The target is barstar, the barnase inhibitor.

Target sequence: MHRKLIEKNYIYICKYFEWEEKIKEEIINNSNDVLVVEIECENCKDKQSLMVEIANKLNFPSYFSYNWDSLDECLNDLEWIEFSSLIIVLRDTEYLLANEIYNLGYFYDIISDSLIEWNEGRNCNDYKTLSKIYCVLSTVENLNLLEKELKKCDIQKYI

Starting minibinder: NAELDSIRRFIRPRLDGTHGALALKLFFRKIGRLPAADFERLIEEVRPLVQPELRPEYERLVREAREIRAAEAQ

Here is the predicted structure of the unmutated complex.
Amino acid sequence: MHRKLIEKNYIYICKYFEWEEKIKEEIINNSNDVLVVEIECENCKDKQSLMVEIANKLNFPSYFSYNWDSLDECLNDLEWIEFSSLIIVLRDTEYLLANEIYNLGYFYDIISDSLIEWNEGRNCNDYKTLSKIYCVLSTVENLNLLEKELKKCDIQKYI
Amino acid sequence: NAELDSIRRFIRPRLDGTHGALALKLFFRKIGRLPAADFERLIEEVRPLVQPELRPEYERLVREAREIRAAEAQ
Repeated sequence: MHRKLIEKNYIYICKYFEWEEKIKEEIINNSNDVLVVEIECENCKDKQSLMVEIANKLNFPSYFSYNWDSLDECLNDLEWIEFSSLIIVLRDTEYLLANEIYNLGYFYDIISDSLIEWNEGRNCNDYKTLSKIYCVLSTVENLNLLEKELKKCDIQKYI
Repeated sequence: NAELDSIRRFIRPRLDGTHGALALKLFFRKIGRLPAADFERLIEEVRPLVQPELRPEYERLVREAREIRAAEAQ
């Protein structure tokens, strides 16, 4: 069984146990050179801790300034990581910016725009996409809340 | 035109001071691939919505985007 990503935004939504037990292995078995990076959203309850977690997991360089503009710059650079496909997994998004919910839109705007830039050519050689980035947004229990937040950012889901 | 409507839905609610500079950066990325007529149309539609403190940055971004597009067209 092949899982479908949200093709327009390159985002997949699931409960984390589905990712861990099923979807990850399906992707790895059907794809070459997949790098998986998992962001522990329990460590990302405010803006600063989110910046720290992402920087550590994606090995952001010293020019990262721990703000939204710098996050955007680093996500659209990634020259320090080699990959053909990168999957960024946000584990248990119920915790993501839970202490600063008003910041959630900034984060999703940056992520969704970065995925489009990577997969639709601007960060790739000669208008061909040589490297692709996808995002898995996972929940413990409640996909409905995640879907509601994504609609506020005009992110279409594909199930 | 579904793409133009999607960009309108993105930018209109984000032009307050809290989202302003970041929203404009992302807006100009989204319109950079549009045909010239649509690109210019959205620039003019959005201009009156930009708050005064962000207008200098808006006009700088407009100029930069036009220069990039002109260079790509040769």

All structures and effects on binding described here are inferred by computation, not observed in experiments.

The first step, K25→F, is predicted to diminish binding sharply. K25, on the binder's second helix, forms salt bridges with target D69 and D72. Phenylalanine cannot pair with either carboxylate, which probably explains why the variant has no reliable placement on barstar.

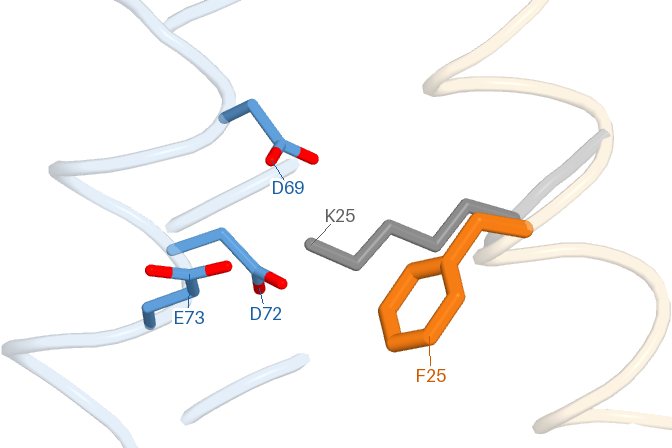
K25→F overlaid on the earlier pose, with the old side chain gray, the new one orange, and target D69, D72 and E73 blue. Each close-up shows one of several predicted models, with close polar atoms joined by dashes; the text follows the consensus of the predictions, so the two can differ.

H19→F, in the loop between the binder's first two helices, is predicted to be strongly deleterious. The histidine rests against target Y106 and hydrogen-bonds to it through the backbone. With phenylalanine no convincing complex forms, so a larger, wholly nonpolar ring may suit this site poorly.

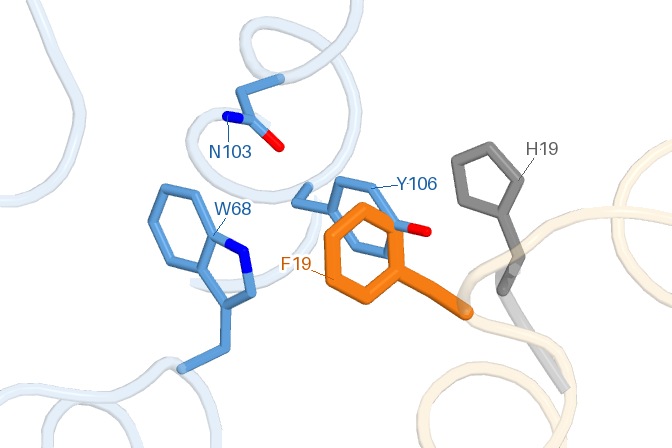
H19→F superposed on the earlier pose near target W68, N103 and Y106.

Next comes S6→T + R14→E + K30→Y + R33→K, predicted to diminish binding greatly. Binder S6 hydrogen-bonds to target D154, R14 and R33 pair with target D109 and E117 respectively, and K30 only grazes target D113. The variant's placement is uncertain. Putting glutamate opposite an aspartate is the obvious suspect, but that substitution is not tested alone.

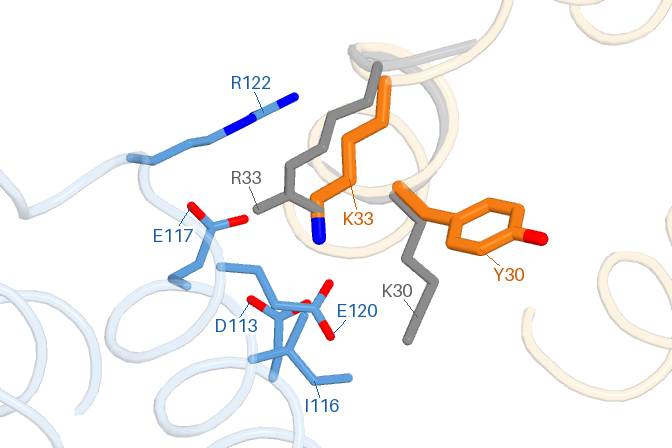
R33→K and K30→Y on the earlier pose, with target D113, E117 and R122.

R14→K + L22→Y + R29→A + G32→D is also predicted to be highly deleterious, and gives no dependable model. Binder L22 lies against target Y106 and I110, while R29 bridges target D72 and D113. Alanine cannot keep those bridges and tyrosine may crowd the leucine's site, though the other two substitutions could contribute.

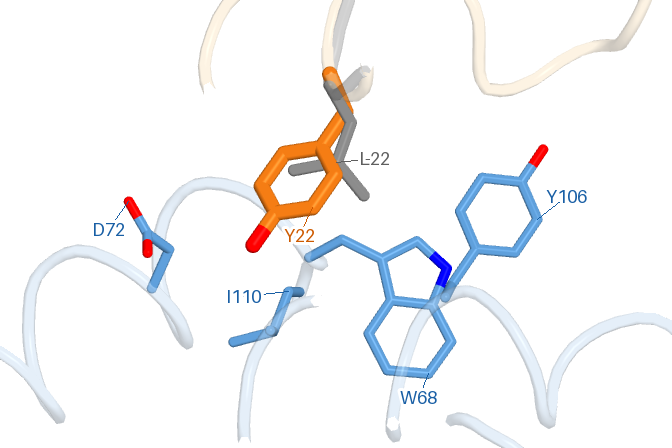
L22→Y laid over the earlier pose among target W68, D72, Y106 and I110.

H19→Q is predicted to boost binding. Where histidine contacts target Y106, glutamine lies against both W68 and Y106 of barstar. Its flexible, polar side chain may fit these rings better than histidine or phenylalanine does. The backbone hydrogen bond at this position goes, as does one from binder R14 to the backbone of target K152, yet this becomes the best design so far.

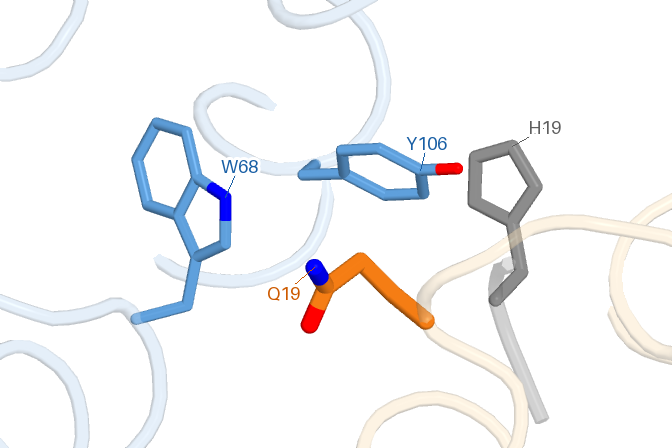
H19→Q beside target W68 and Y106.

On that background, L26→I is predicted to be severely deleterious. L26, in the binder's second helix, sits against target D109 and D113. Isoleucine moves the branch closer to the backbone and may fit less easily, but the complex is too uncertain to show how.

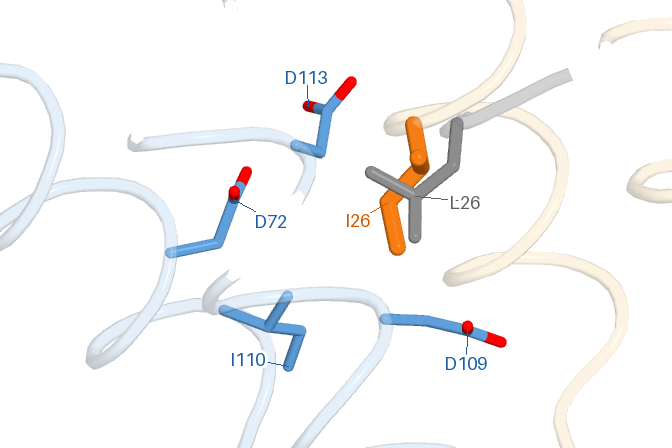
L26→I with target D72, D109, I110 and D113.

The combination S6→T + R9→P + Q19→R + R33→A is predicted to diminish binding steeply, leaving no clear binding mode. It removes the side chain that pairs with target D154 (binder R9), the one that lies along target R122 (binder R33), and the new glutamine. Proline may also distort the first helix, and these effects cannot be separated.

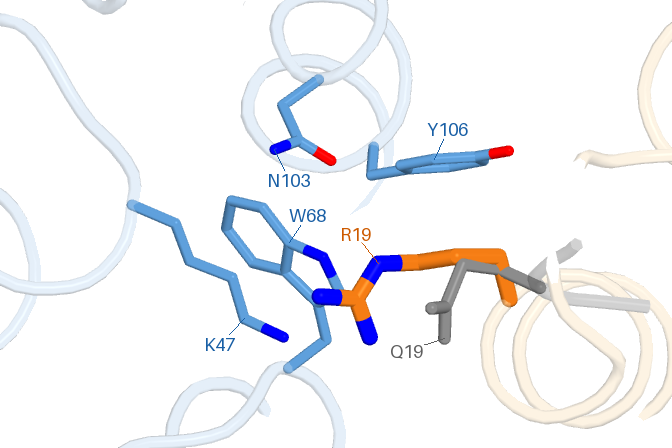
Q19→R placed on the earlier pose near target K47, W68, N103 and Y106.

Alone, S6→I is predicted to be strongly deleterious. In the best design so far, this first-helix serine only brushes target D154. A bulky hydrophobe may be unwelcome beside a carboxylate, but so slight a contact does not really explain why the binder can no longer be placed reliably.

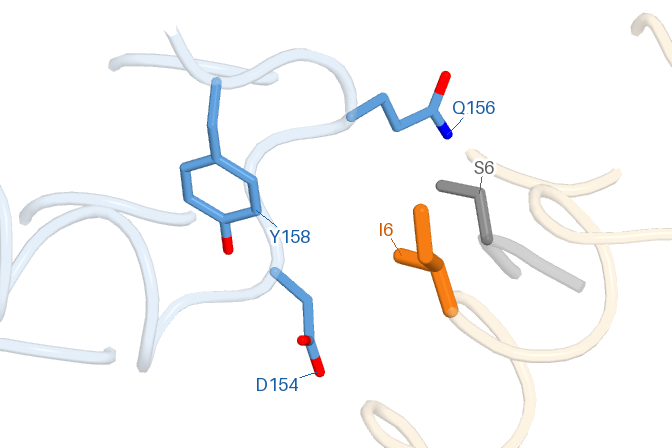
S6→I near target D154, Q156 and Y158.

F10→K + G17→L + Q19→I + L26→V is predicted to diminish binding greatly, with no trustworthy complex. Binder F10 and L26 both press against target D109, and G17 and Q19 sit by target Y106. Altered helix packing or a less pliable loop could each be responsible.

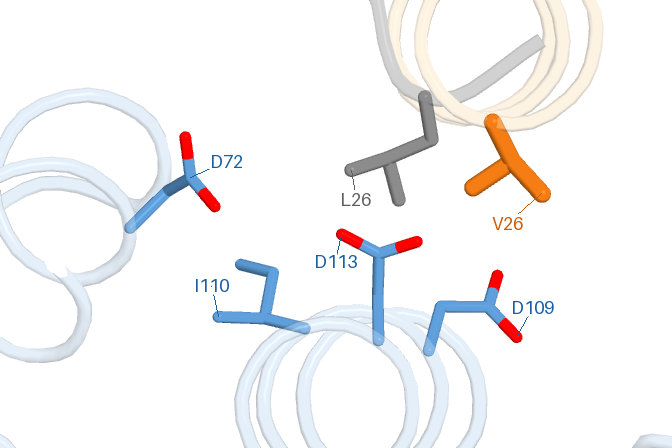
L26→V overlaid on the earlier pose, facing target D72, D109, I110 and D113.

The pair Q19→E + I68→R is predicted to be strongly beneficial. Glutamate keeps glutamine's contacts with target W68 and Y106. Its charge might suit nearby target K47, although no salt bridge appears. Binder position 68, on the fourth helix, has no persistent contact with barstar before or after. Elsewhere, binder R33 gains a salt bridge to target D113 and contact with target I116, while binder R9 loses its packing against target D154 but keeps the salt bridge. Neither substitution can be credited alone, and both are carried forward.

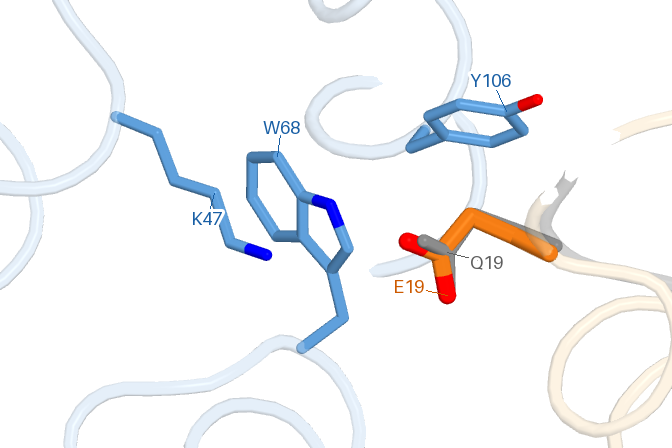
Q19→E with target K47, W68 and Y106.

Repeated in this new setting, L26→I is predicted to diminish binding sharply. Isoleucine touches target D113 but no longer D109, and the binder shifts. Its first helix picks up contacts with target Y106 and D154, while binder K30 loses a salt bridge to target D113 and binder R33 stops packing against target R122. The gains apparently fail to offset the looser second helix.

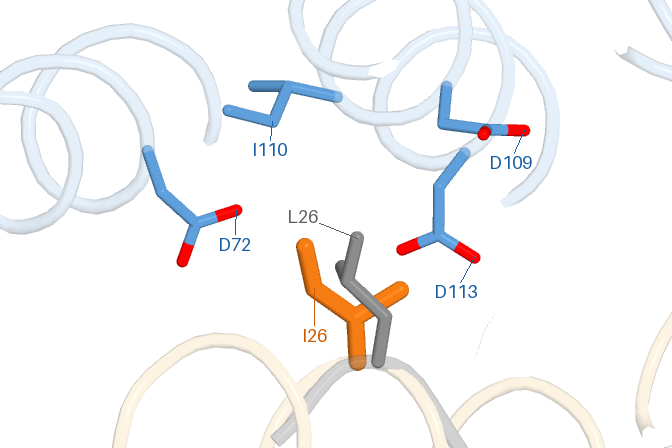
L26→I among target D72, D109, I110 and D113.

F10→Y + R14→Q + E19→P + R33→K is predicted to be highly deleterious and yields no settled arrangement. Glutamine cannot reproduce the salt bridge from binder R14 to target D109, and lysine may not span target D113 and E117 as R33 does. Proline also constrains the loop, so several causes are plausible.

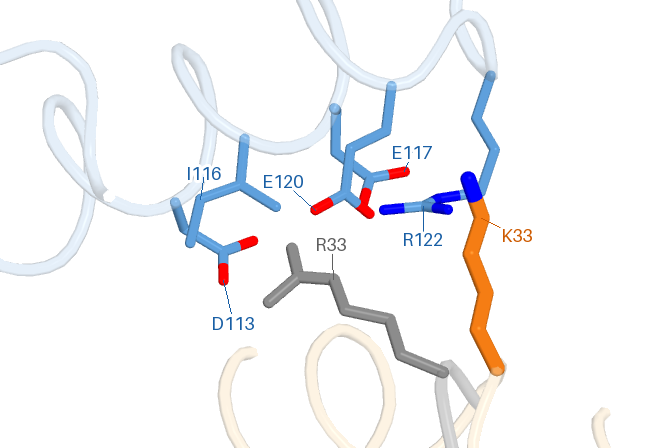
R33→K superposed on the earlier pose beside target D113, I116, E117 and R122.

P13→S + T18→P + L26→I + F28→M is predicted to boost binding, and all four substitutions enter the best design so far. In the binder's loop, P18 settles against target Y106, which threonine only skims. I26 now reaches target I110 as well as D109 and D113. Binder positions 13 and 28 make no lasting target contact in either form. Binder R14 gains packing against target G105 and Y106, L22 trades target Y106 for D72, and K25 loses its bridge to target D72. Since isoleucine alone is twice predicted to be deleterious, its companions presumably either accommodate it or outweigh its cost.

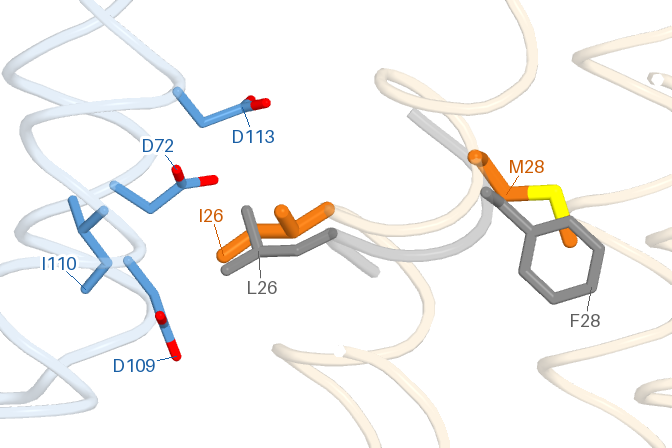
L26→I and F28→M, with target D72, D109, I110 and D113.

With R14→Y + P18→Q + R29→K + R33→M, the change is predicted to be severely deleterious. The three binder arginines supply salt bridges to target D72, D109, D113 and E117, and only one replacement keeps a positive charge. That loss probably contributes to the poorly defined complex, as may replacing the proline beside target Y106.

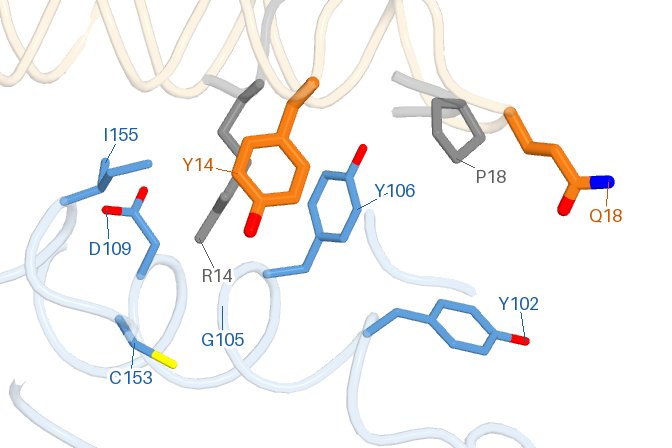
R14→Y and P18→Q near target G105, Y106 and D109.

L22→V, on the second helix, is predicted to diminish binding greatly. Leucine contacts target W68, D72 and I110, whereas valine keeps W68 and I110 but exchanges D72 for D69. The shorter side chain may fill the site less well, though the contacts alone hardly account for so large an effect.

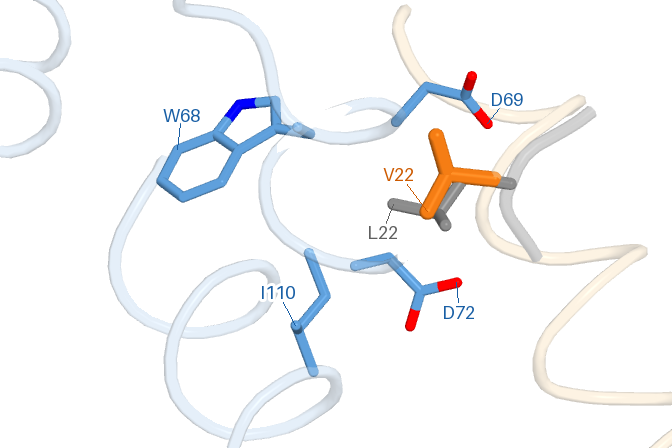
L22→V among target W68, D69, D72 and I110.

R9→A + R29→Y is predicted to be strongly deleterious. Binder R9 pairs with target D154, and R29 with target D72 and D113. Both replacements are neutral, and losing these charge pairs is a likely reason that no credible complex emerges.

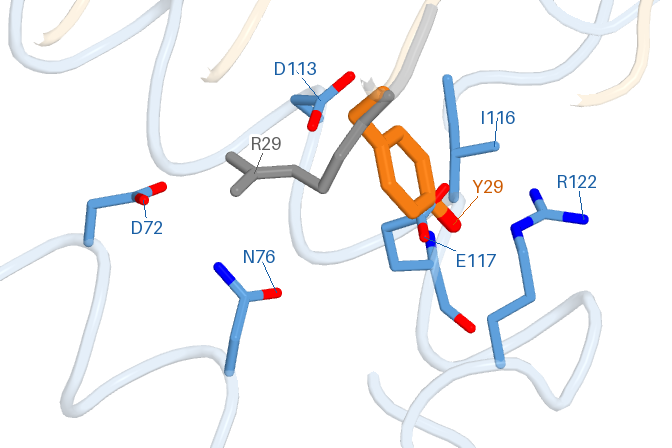
R29→Y on the earlier pose, surrounded by target D72, D113, E117 and R122.

The best design overall carries P13→S + T18→P + H19→E + L26→I + F28→M + I68→R. Together they are predicted to boost binding greatly over the start, and the interface is modelled with confidence.

Final sequence: NAELDSIRRFIRSRLDGPEGALALKIFMRKIGRLPAADFERLIEEVRPLVQPELRPEYERLVREARERRAAEAQ

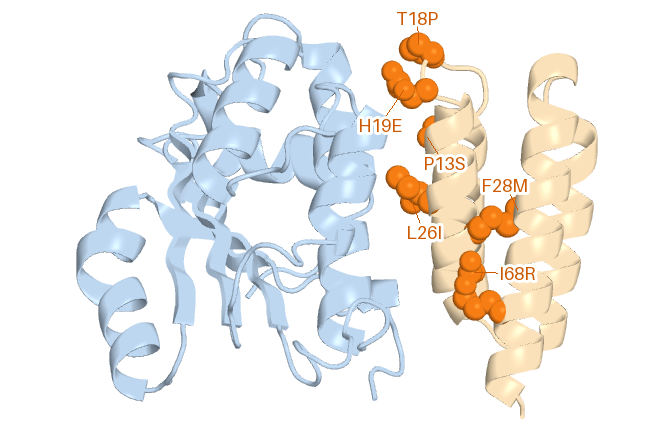
The final complex, with barstar pale blue, the binder pale orange, and side chains that differ from the start as orange spheres.

The predictions favor a binder that meets barstar's acidic surface with positive side chains. Binder R9 pairs with target D154, R14 with D109, K25 with D69, R29 with D72 and D113, K30 with D113, and R33 with D113 and E117. Among these charges, binder F10, L22 and I26 provide close packing around target W68, D109 and I110. Shape matters here: leucine is preferred to valine at 22, and isoleucine at 26 succeeds only alongside its companion substitutions.

Against target W68 and Y106, the models favor glutamine or glutamate at binder position 19, with proline at 18 in the best combination. They also prefer serine to isoleucine at binder position 6, beside target D154. They disfavor phenylalanine at 19 or 25, and every tested combination that replaces an interface arginine.